The target is cytochrome c from Bacteroidota, possibly a single domain of it: MAFACGGRAENNKPVDSSPKFTQYYNQGEQLYQKYCSNCHQKDGAGLGRVYPPLNVSDYMDNHFNDVICLMRNGKKGELTVNNVNFHQPMPGIPALTDLEIAEIATYIYNTWSHQRGIVEVKEASMILNACPPSE

The starting antibody Fv, with heavy (H:) and light (L:) chains each numbered sequentially: VH: QVQLVQSGAEVKKPGSSVKVSCKASGYTSTDYAANWVRQAPGQGLEWMGRIFPHSGNTDYNGKFKGRVTITADKSTSTAYMELSSLRSEDTAVYYCARNENYRGYILYWGQGTLVTVSS VL: DIVMTQTPLSLPVTPGEPASISCRSSKSAYRGGGIHLLYWYLQKPGQSPQLLIYQASTRASGVPDRFSGSGSGTDFTLKISRVEAEDVGVYYCAQSVEVPNTFGGGTKVEIK

The predicted pose of the binder on its target:
Amino acid sequence: MAFACGGRAENNKPVDSSPKFTQYYNQGEQLYQKYCSNCHQKDGAGLGRVYPPLNVSDYMDNHFNDVICLMRNGKKGELTVNNVNFHQPMPGIPALTDLEIAEIATYIYNTWSHQRGIVEVKEASMILNACPPSE
Amino acid sequence: QVQLVQSGAEVKKPGSSVKVSCKASGYTSTDYAANWVRQAPGQGLEWMGRIFPHSGNTDYNGKFKGRVTITADKSTSTAYMELSSLRSEDTAVYYCARNENYRGYILYWGQGTLVTVSS
Amino acid sequence: DIVMTQTPLSLPVTPGEPASISCRSSKSAYRGGGIHLLYWYLQKPGQSPQLLIYQASTRASGVPDRFSGSGSGTDFTLKISRVEAEDVGVYYCAQSVEVPNTFGGGTKVEIK
Repeated sequence: MAFACGGRAENNKPVDSSPKFTQYYNQGEQLYQKYCSNCHQKDGAGLGRVYPPLNVSDYMDNHFNDVICLMRNGKKGELTVNNVNFHQPMPGIPALTDLEIAEIATYIYNTWSHQRGIVEVKEASMILNACPPSE
Repeated sequence: QVQLVQSGAEVKKPGSSVKVSCKASGYTSTDYAANWVRQAPGQGLEWMGRIFPHSGNTDYNGKFKGRVTITADKSTSTAYMELSSLRSEDTAVYYCARNENYRGYILYWGQGTLVTVSS
Repeated sequence: DIVMTQTPLSLPVTPGEPASISCRSSKSAYRGGGIHLLYWYLQKPGQSPQLLIYQASTRASGVPDRFSGSGSGTDFTLKISRVEAEDVGVYYCAQSVEVPNTFGGGTKVEIK
């Protein structure tokens, strides 16, 4: 029996209804690969009990504003995702602009199991201006 | 305990428009996508479009060629679907259908609204 | 548009026996990360649709374990291990991988 290569095609991107969504999504994917995928993996699956998954995540469902904030500020302390506790600190990425955070958020919230629609830069900026101080 | 309650049945003449409402209650958040799905008598389900209430962005089934407009009012937790230039083929039960979270599946369905288009 | 083809169109069953419904999509329902955006709904007579299976194989809350979903790519199956009288109705598969989202034509399950 020949195995197919591990090539489930990743070619089914969202067909969006606007050029702006496409722009944000495609830029978000590139930024995700650059800044996020080493820990969260290309498929968003995370790594065991060290790095939480993004591809199916109750935390992302329930804590949208916190997800926006932690991209810049990082996260220390305990985090529960899908009933699994994670203790590894997530570093913040202060070099990301508000637009880049909005683009990453558009990607992760519209890939795999999530379909939230676009995260616009104005929305991301409002959330980032209201983030609590990093613990 | 989440409920989606739609406006009542309507009888319309060809060429007119109909606007169906869908009020959500029992949600902890009203930002989740709202879909509209119709079912003609004896037929299957047909997706018409959706709105993401947080951004106001919409996706439409191109079959309707701009005859459908979906809106939401977050302050009243109500979504609306307006279908214009009605034809007899638009006679159907119209469902609102909403996600529970940001995942891409529908969990909650309204009771349906029968729209009858007849001359 | 992605065409969702269900077979059979009508499925008379004897209570206690298994049932199997096929759904084929004209384009892959795979989204990446092991996730297929493929769903199964049941519409009982006189009722609104209800979700049974999401992401090809995950049962929605409260759905009995006699229902199972499987498949990948373009080929998906819903199985009912032992059909009960309350399982009658029309079963629909659906995809949300692209706009417009589309449903299969339905499979009517009824007691013979």

All structures and binding effects described here are computed predictions rather than measurements.

## Trial 1

H:p.Tyr32His replaces a CDR-H1 tyrosine that only grazes target Asp61. Predicted binding is level with the starting design, which remains the current lead. The histidine makes no stable contact, while L:Ile35 gains one with target Val56. The tyrosine probably contributes little.

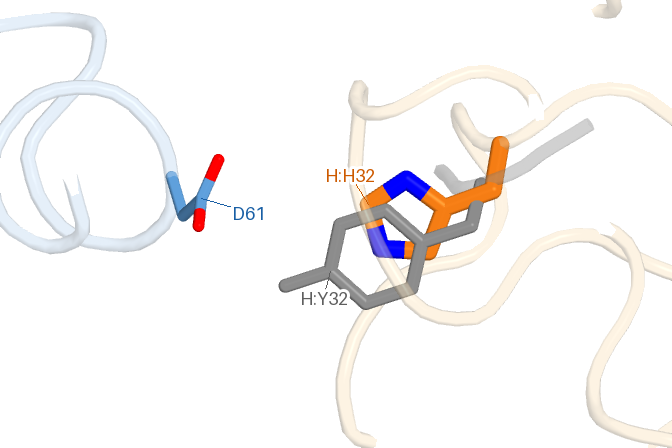
H:p.Tyr32His near target Asp61, with the old side chain in gray, the new one in orange and the target in blue. Only one of the repeated predictions is pictured each time, with dashes for its possible hydrogen bonds; the discussion ignores those that don't recur across predictions.

## Trial 2

H:p.Phe52Tyr adds a hydroxyl to a CDR-H2 ring lying against target Arg116 and Gly117. The variant is predicted to bind more strongly and becomes the current lead. Tyrosine keeps both contacts, and L:Gln55 gains a hydrogen bond to the backbone of target Ser113, although CDR-H3 loses some packing. The hydroxyl may suit these polar surroundings, but it shows no direct bond at this stage.

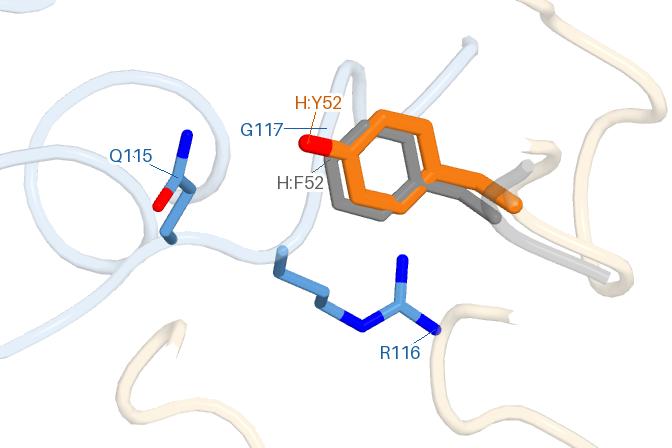
H:p.Phe52Tyr with target Gln115, Arg116 and Gly117.

## Trial 3

H:p.Asp59Leu replaces a CDR-H2 aspartate that has no stable target contact. With this mutation, the modelled binder holds the target far less tightly, and it is discarded. The complex cannot be placed reliably, so contacts offer no explanation. The aspartate may help support the binder's own loop structure.

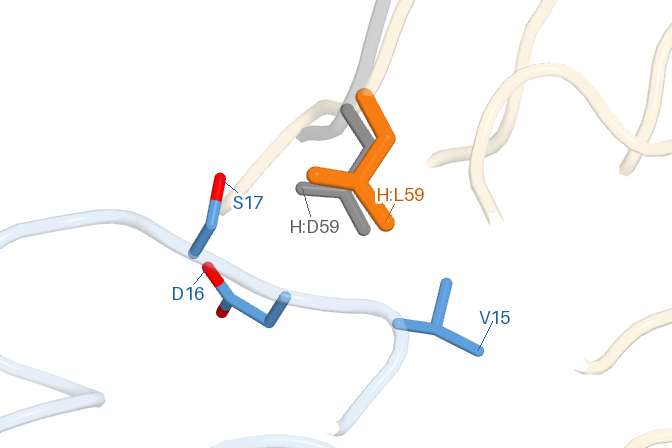
H:p.Asp59Leu with target Val15, Asp16 and Ser17.

## Trial 4

H:p.Tyr102Asp + H:p.Gly104Tyr alters CDR-H3. H:Tyr102 rests on target Asp61, Tyr109 and Arg116 and shares a backbone hydrogen bond with Gln115, which H:Gly104 brushes. The pair weakens predicted binding and is dropped.

H:Asp102 forms a salt bridge with target Arg116 but no longer touches Asp61, and H:Tyr104 finds no lasting partner. H:His54 loses a hydrogen bond to target Arg116. Either an acid near target Asp61 or added bulk in the loop could outweigh the new bridge.

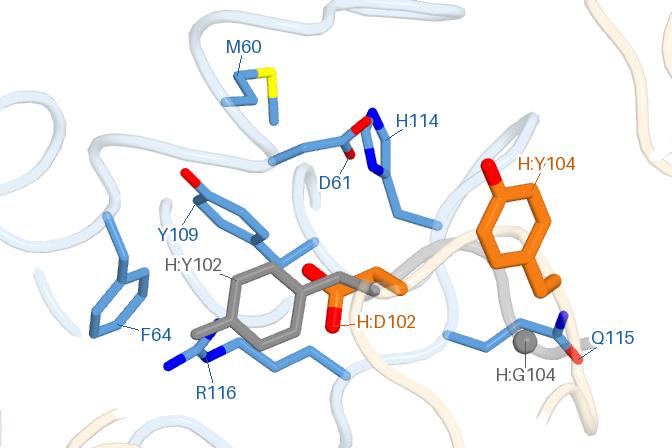
H:p.Tyr102Asp + H:p.Gly104Tyr with target residues including Asp61, Tyr109, Gln115 and Arg116.

## Trial 5

H:p.Tyr102Asn + H:p.Gly104Pro replaces the same well-packed tyrosine and the glycine beside target Gln115. Predicted binding rises, and the variant becomes the current lead.

H:Asn102 keeps the contacts with target Tyr109, Gln115 and Arg116 and adds a hydrogen bond to Arg116. H:Pro104 and H:Tyr52 both settle against target Gln115, while H:His54 switches its hydrogen bonds to target Glu123 and the Arg116 backbone. Proline may steady the loop while the neutral amide supplies a polar contact, but their effects cannot be separated.

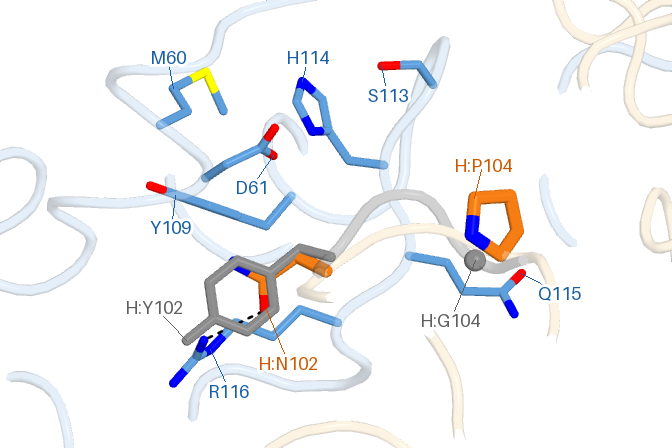
H:p.Tyr102Asn + H:p.Gly104Pro with target residues including Tyr109, Gln115 and Arg116.

## Trial 6

L:p.Arg31Lys changes a CDR-L1 arginine that lies against target Trp112 and hydrogen-bonds to the Asn110 backbone. The variant is expected to bind far less strongly, so arginine stays. Lysine loses both interactions and touches target Asn12 instead. Positive charge alone seems insufficient: arginine's flat guanidinium can cover an aromatic ring while donating a hydrogen bond.

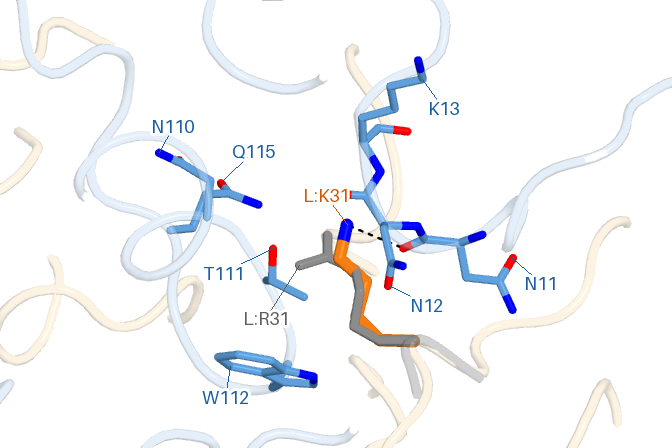
L:p.Arg31Lys with target residues including Asn12, Asn110 and Trp112.

## Trial 7

H:p.Asn102Tyr + L:p.Lys27Val restores tyrosine at the position contacting target Tyr109, Gln115 and Arg116, and replaces a lysine with no stable contact. With both mutations, the binder is predicted to bind less tightly, and neither is kept.

H:Tyr102 retains the packing and backbone bond but lacks the hydrogen bond to target Arg116, and H:His54 loses target Glu123. L:Val27 scarcely reaches target Arg8. Losing the amide is a plausible cause, although the light-chain mutation may contribute.

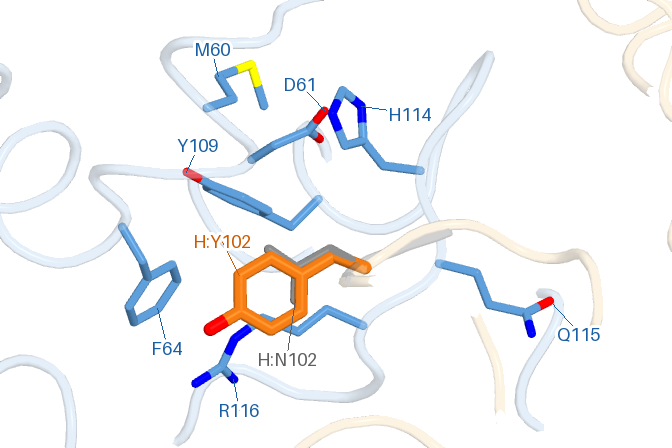
H:p.Asn102Tyr with target residues including Tyr109, Gln115 and Arg116.

## Trial 8

H:p.Asn101Val + L:p.Thr58Ile replaces an asparagine that touches target Asp61 and bonds to its backbone, along with a CDR-L2 threonine lacking stable contact. The pair improves predicted binding and is carried forward.

H:Val101 only skims target Asp61 and Asn62, and L:Ile58 remains unengaged. However, H:Asn102 now bonds to the backbone of target Asp61, and H:Arg103 packs against that residue. CDR-H3 may be seated better, though neither mutation can be credited alone.

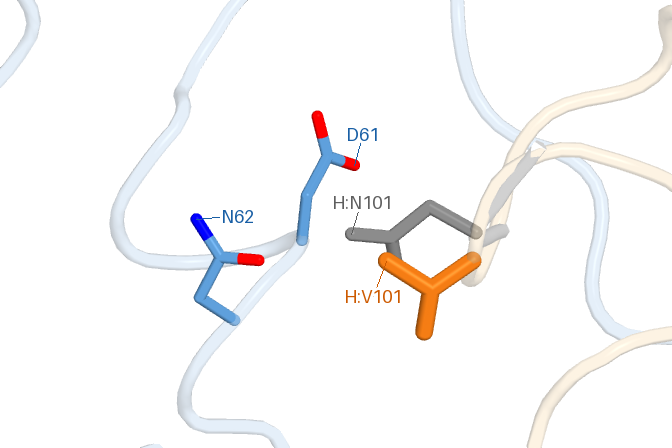
H:p.Asn101Val with target Asp61 and Asn62.

## Trial 9

H:p.Glu100Arg reverses the charge of a CDR-H3 residue with no persistent target contact. Predicted binding falls far below that of the current lead, which stands. No reliable binding arrangement emerges, leaving the cause uncertain. The glutamate may help organize the loop in a way that a longer, positive side chain cannot.

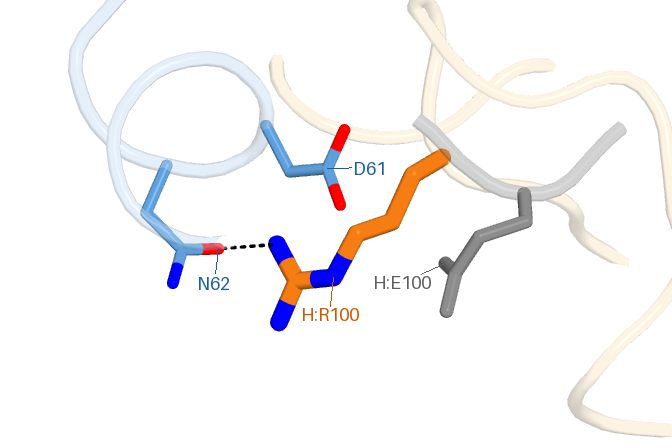
H:p.Glu100Arg with target Asp61 and Asn62.

## Trial 10

L:p.Lys27Glu reverses the charge of a CDR-L1 residue that now lightly touches target Asn12. The variant is predicted to bind less strongly and is set aside. Glutamate makes no stable contact, and L:Ser28, L:Tyr30 and L:Arg31 lose hydrogen bonds to target Asn12. A shift in CDR-L1 probably costs more than is recovered by new contacts, including a salt bridge from L:Glu98 to target Lys13.

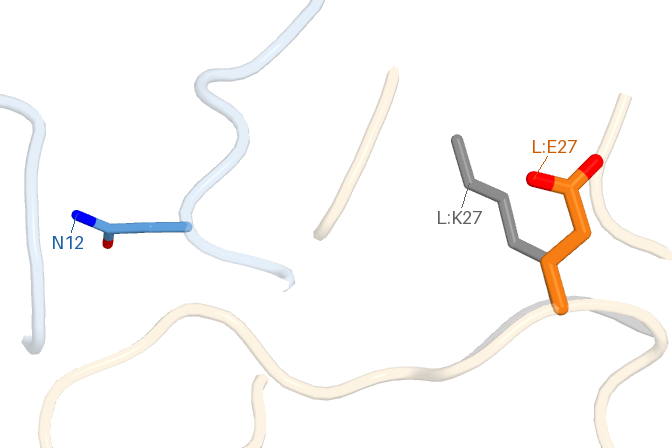
L:p.Lys27Glu with target Asn12.

## Trial 11

H:p.Pro104Phe replaces the proline resting on target Gln115. With phenylalanine, the modelled binder holds the target much less tightly, so proline is retained. The prediction yields no dependable placement. A large ring may crowd this turn, consistent with the tyrosine pair in trial 4, and losing proline's backbone constraint may add to the cost.

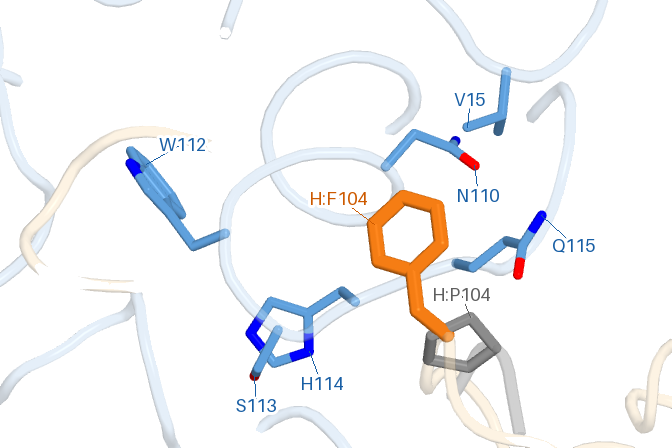
H:p.Pro104Phe with target residues including Trp112, Ser113, His114 and Gln115.

## Trial 12

H:p.Asp31His + L:p.Val97Leu changes an aspartate salt-bridged to target Arg116 and a valine packed against target Asn12. The pair greatly weakens predicted binding and is rejected.

H:His31 still hydrogen-bonds to target Arg116, but the salt bridge disappears, as does the hold of H:His54 on that arginine. L:Leu97 leaves target Asn12 and merely grazes Pro14 and Val15. Lost charge pairing is a likely factor, though the larger leucine could also matter.

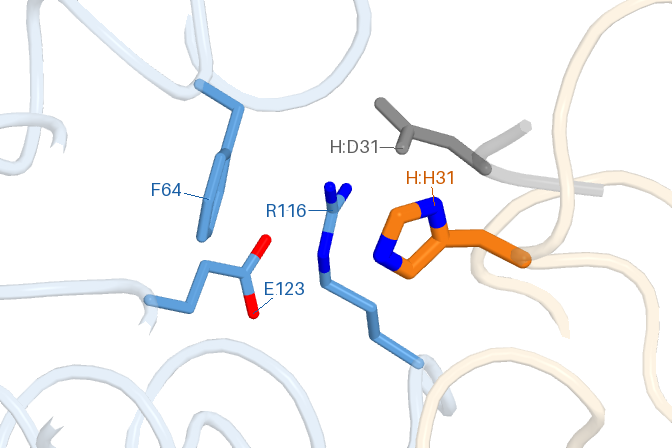
H:p.Asp31His with target Phe64, Arg116 and Glu123.

## Trial 13

H:p.Tyr32Arg + H:p.Gly56Asp puts charges at CDR-H1 and CDR-H2 positions that lack stable target contacts. Predicted binding rises, making this variant the current lead. Neither new residue engages the target, and the contact gained is between L:Arg31 and target Pro14. The contacts do not clearly explain the result; longer-range electrostatics or loop shape may be involved.

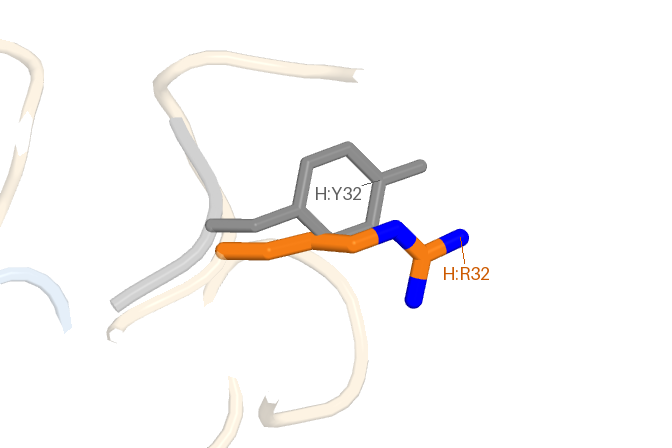
H:p.Tyr32Arg, with no target residue close enough to be drawn.

## Trial 14

H:p.Asp59Tyr replaces an aspartate that now sits near the like-charged target Asp16. The variant is expected to bind less strongly and is not kept. Tyrosine touches and hydrogen-bonds to target Asp16, but H:Tyr52 loses its packing against target Gln115, and L:Arg31 loses target Pro14. As with leucine in trial 3, the result suggests an indirect structural role for the aspartate.

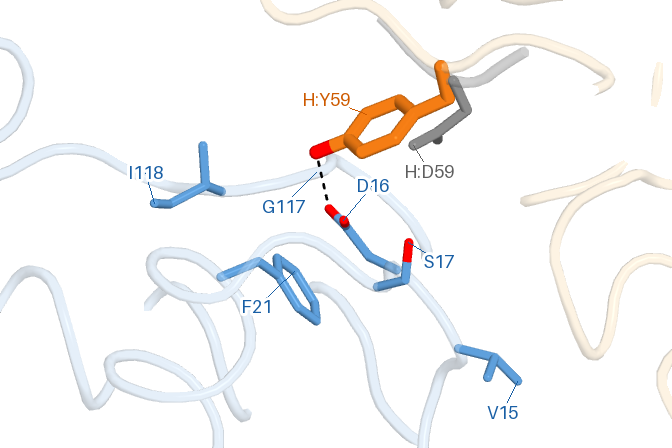
H:p.Asp59Tyr with target residues including Val15, Asp16 and Ser17.

## Trial 15

L:p.Glu98Asp shortens a CDR-L3 side chain in marginal contact with target Val15. With aspartate, the binder is predicted to bind about as tightly, and the current lead is unchanged. The new residue packs against target Val15, apparently too modest a change to matter when the charge is conserved.

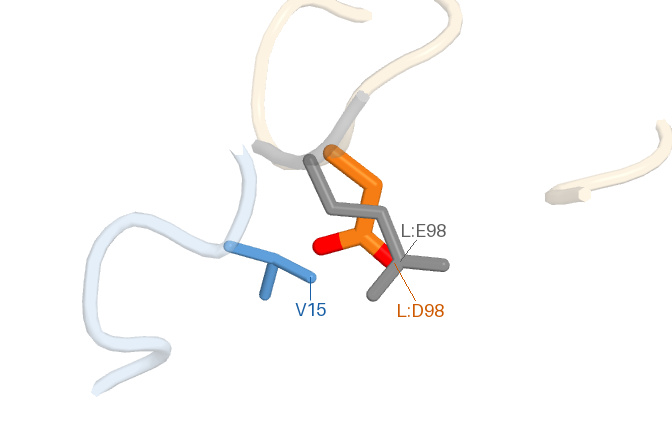
L:p.Glu98Asp with target Val15.

## Final design

The best design carries H:p.Tyr32Arg + H:p.Phe52Tyr + H:p.Gly56Asp + H:p.Asn101Val + H:p.Tyr102Asn + H:p.Gly104Pro + L:p.Thr58Ile. It is predicted to bind far better than the starting design, with a confidently modelled interface.

Its sequence is: VH: QVQLVQSGAEVKKPGSSVKVSCKASGYTSTDRAANWVRQAPGQGLEWMGRIYPHSDNTDYNGKFKGRVTITADKSTSTAYMELSSLRSEDTAVYYCARNEVNRPYILYWGQGTLVTVSS VL: DIVMTQTPLSLPVTPGEPASISCRSSKSAYRGGGIHLLYWYLQKPGQSPQLLIYQASIRASGVPDRFSGSGSGTDFTLKISRVEAEDVGVYYCAQSVEVPNTFGGGTKVEIK

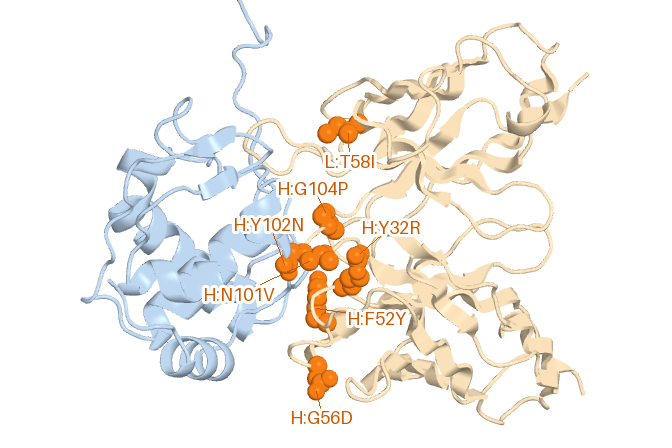
The final complex, with the target in pale blue, the binder in pale orange and side chains that differ from the start as orange spheres.

## What the target favors

The predictions favor a binder that surrounds the target stretch from Tyr109 to Glu123, especially Gln115 and Arg116. Target Arg116 is met by an acid at H:Asp31, an aromatic ring at H:Tyr52, and hydrogen-bonding groups at H:His54 and H:Asn102. CDR-H3 pairs its backbone with target Gln115 and fares best with a small neutral amide at H:Asn102 combined with a compact H:Pro104. H:Arg103 supplies a positive charge for target Asp61.

On the light chain, the models favor arginine specifically at L:Arg31, against target Trp112 and the Asn110 backbone. Aliphatic L:Ile35, L:Val97 and L:Val99 cover target Trp112, Asn12 and Val15, respectively, and the CDR-L1 backbone bonds to Asn12.

The predictions argue against a bulky aromatic in place of H:Pro104, charge reversal at H:Glu100 or L:Lys27, leucine or tyrosine in place of H:Asp59 and, less certainly, loss of the H:Asp31 charge. Several of these residues hardly touch the target, so sparse contact does not make a position free to change.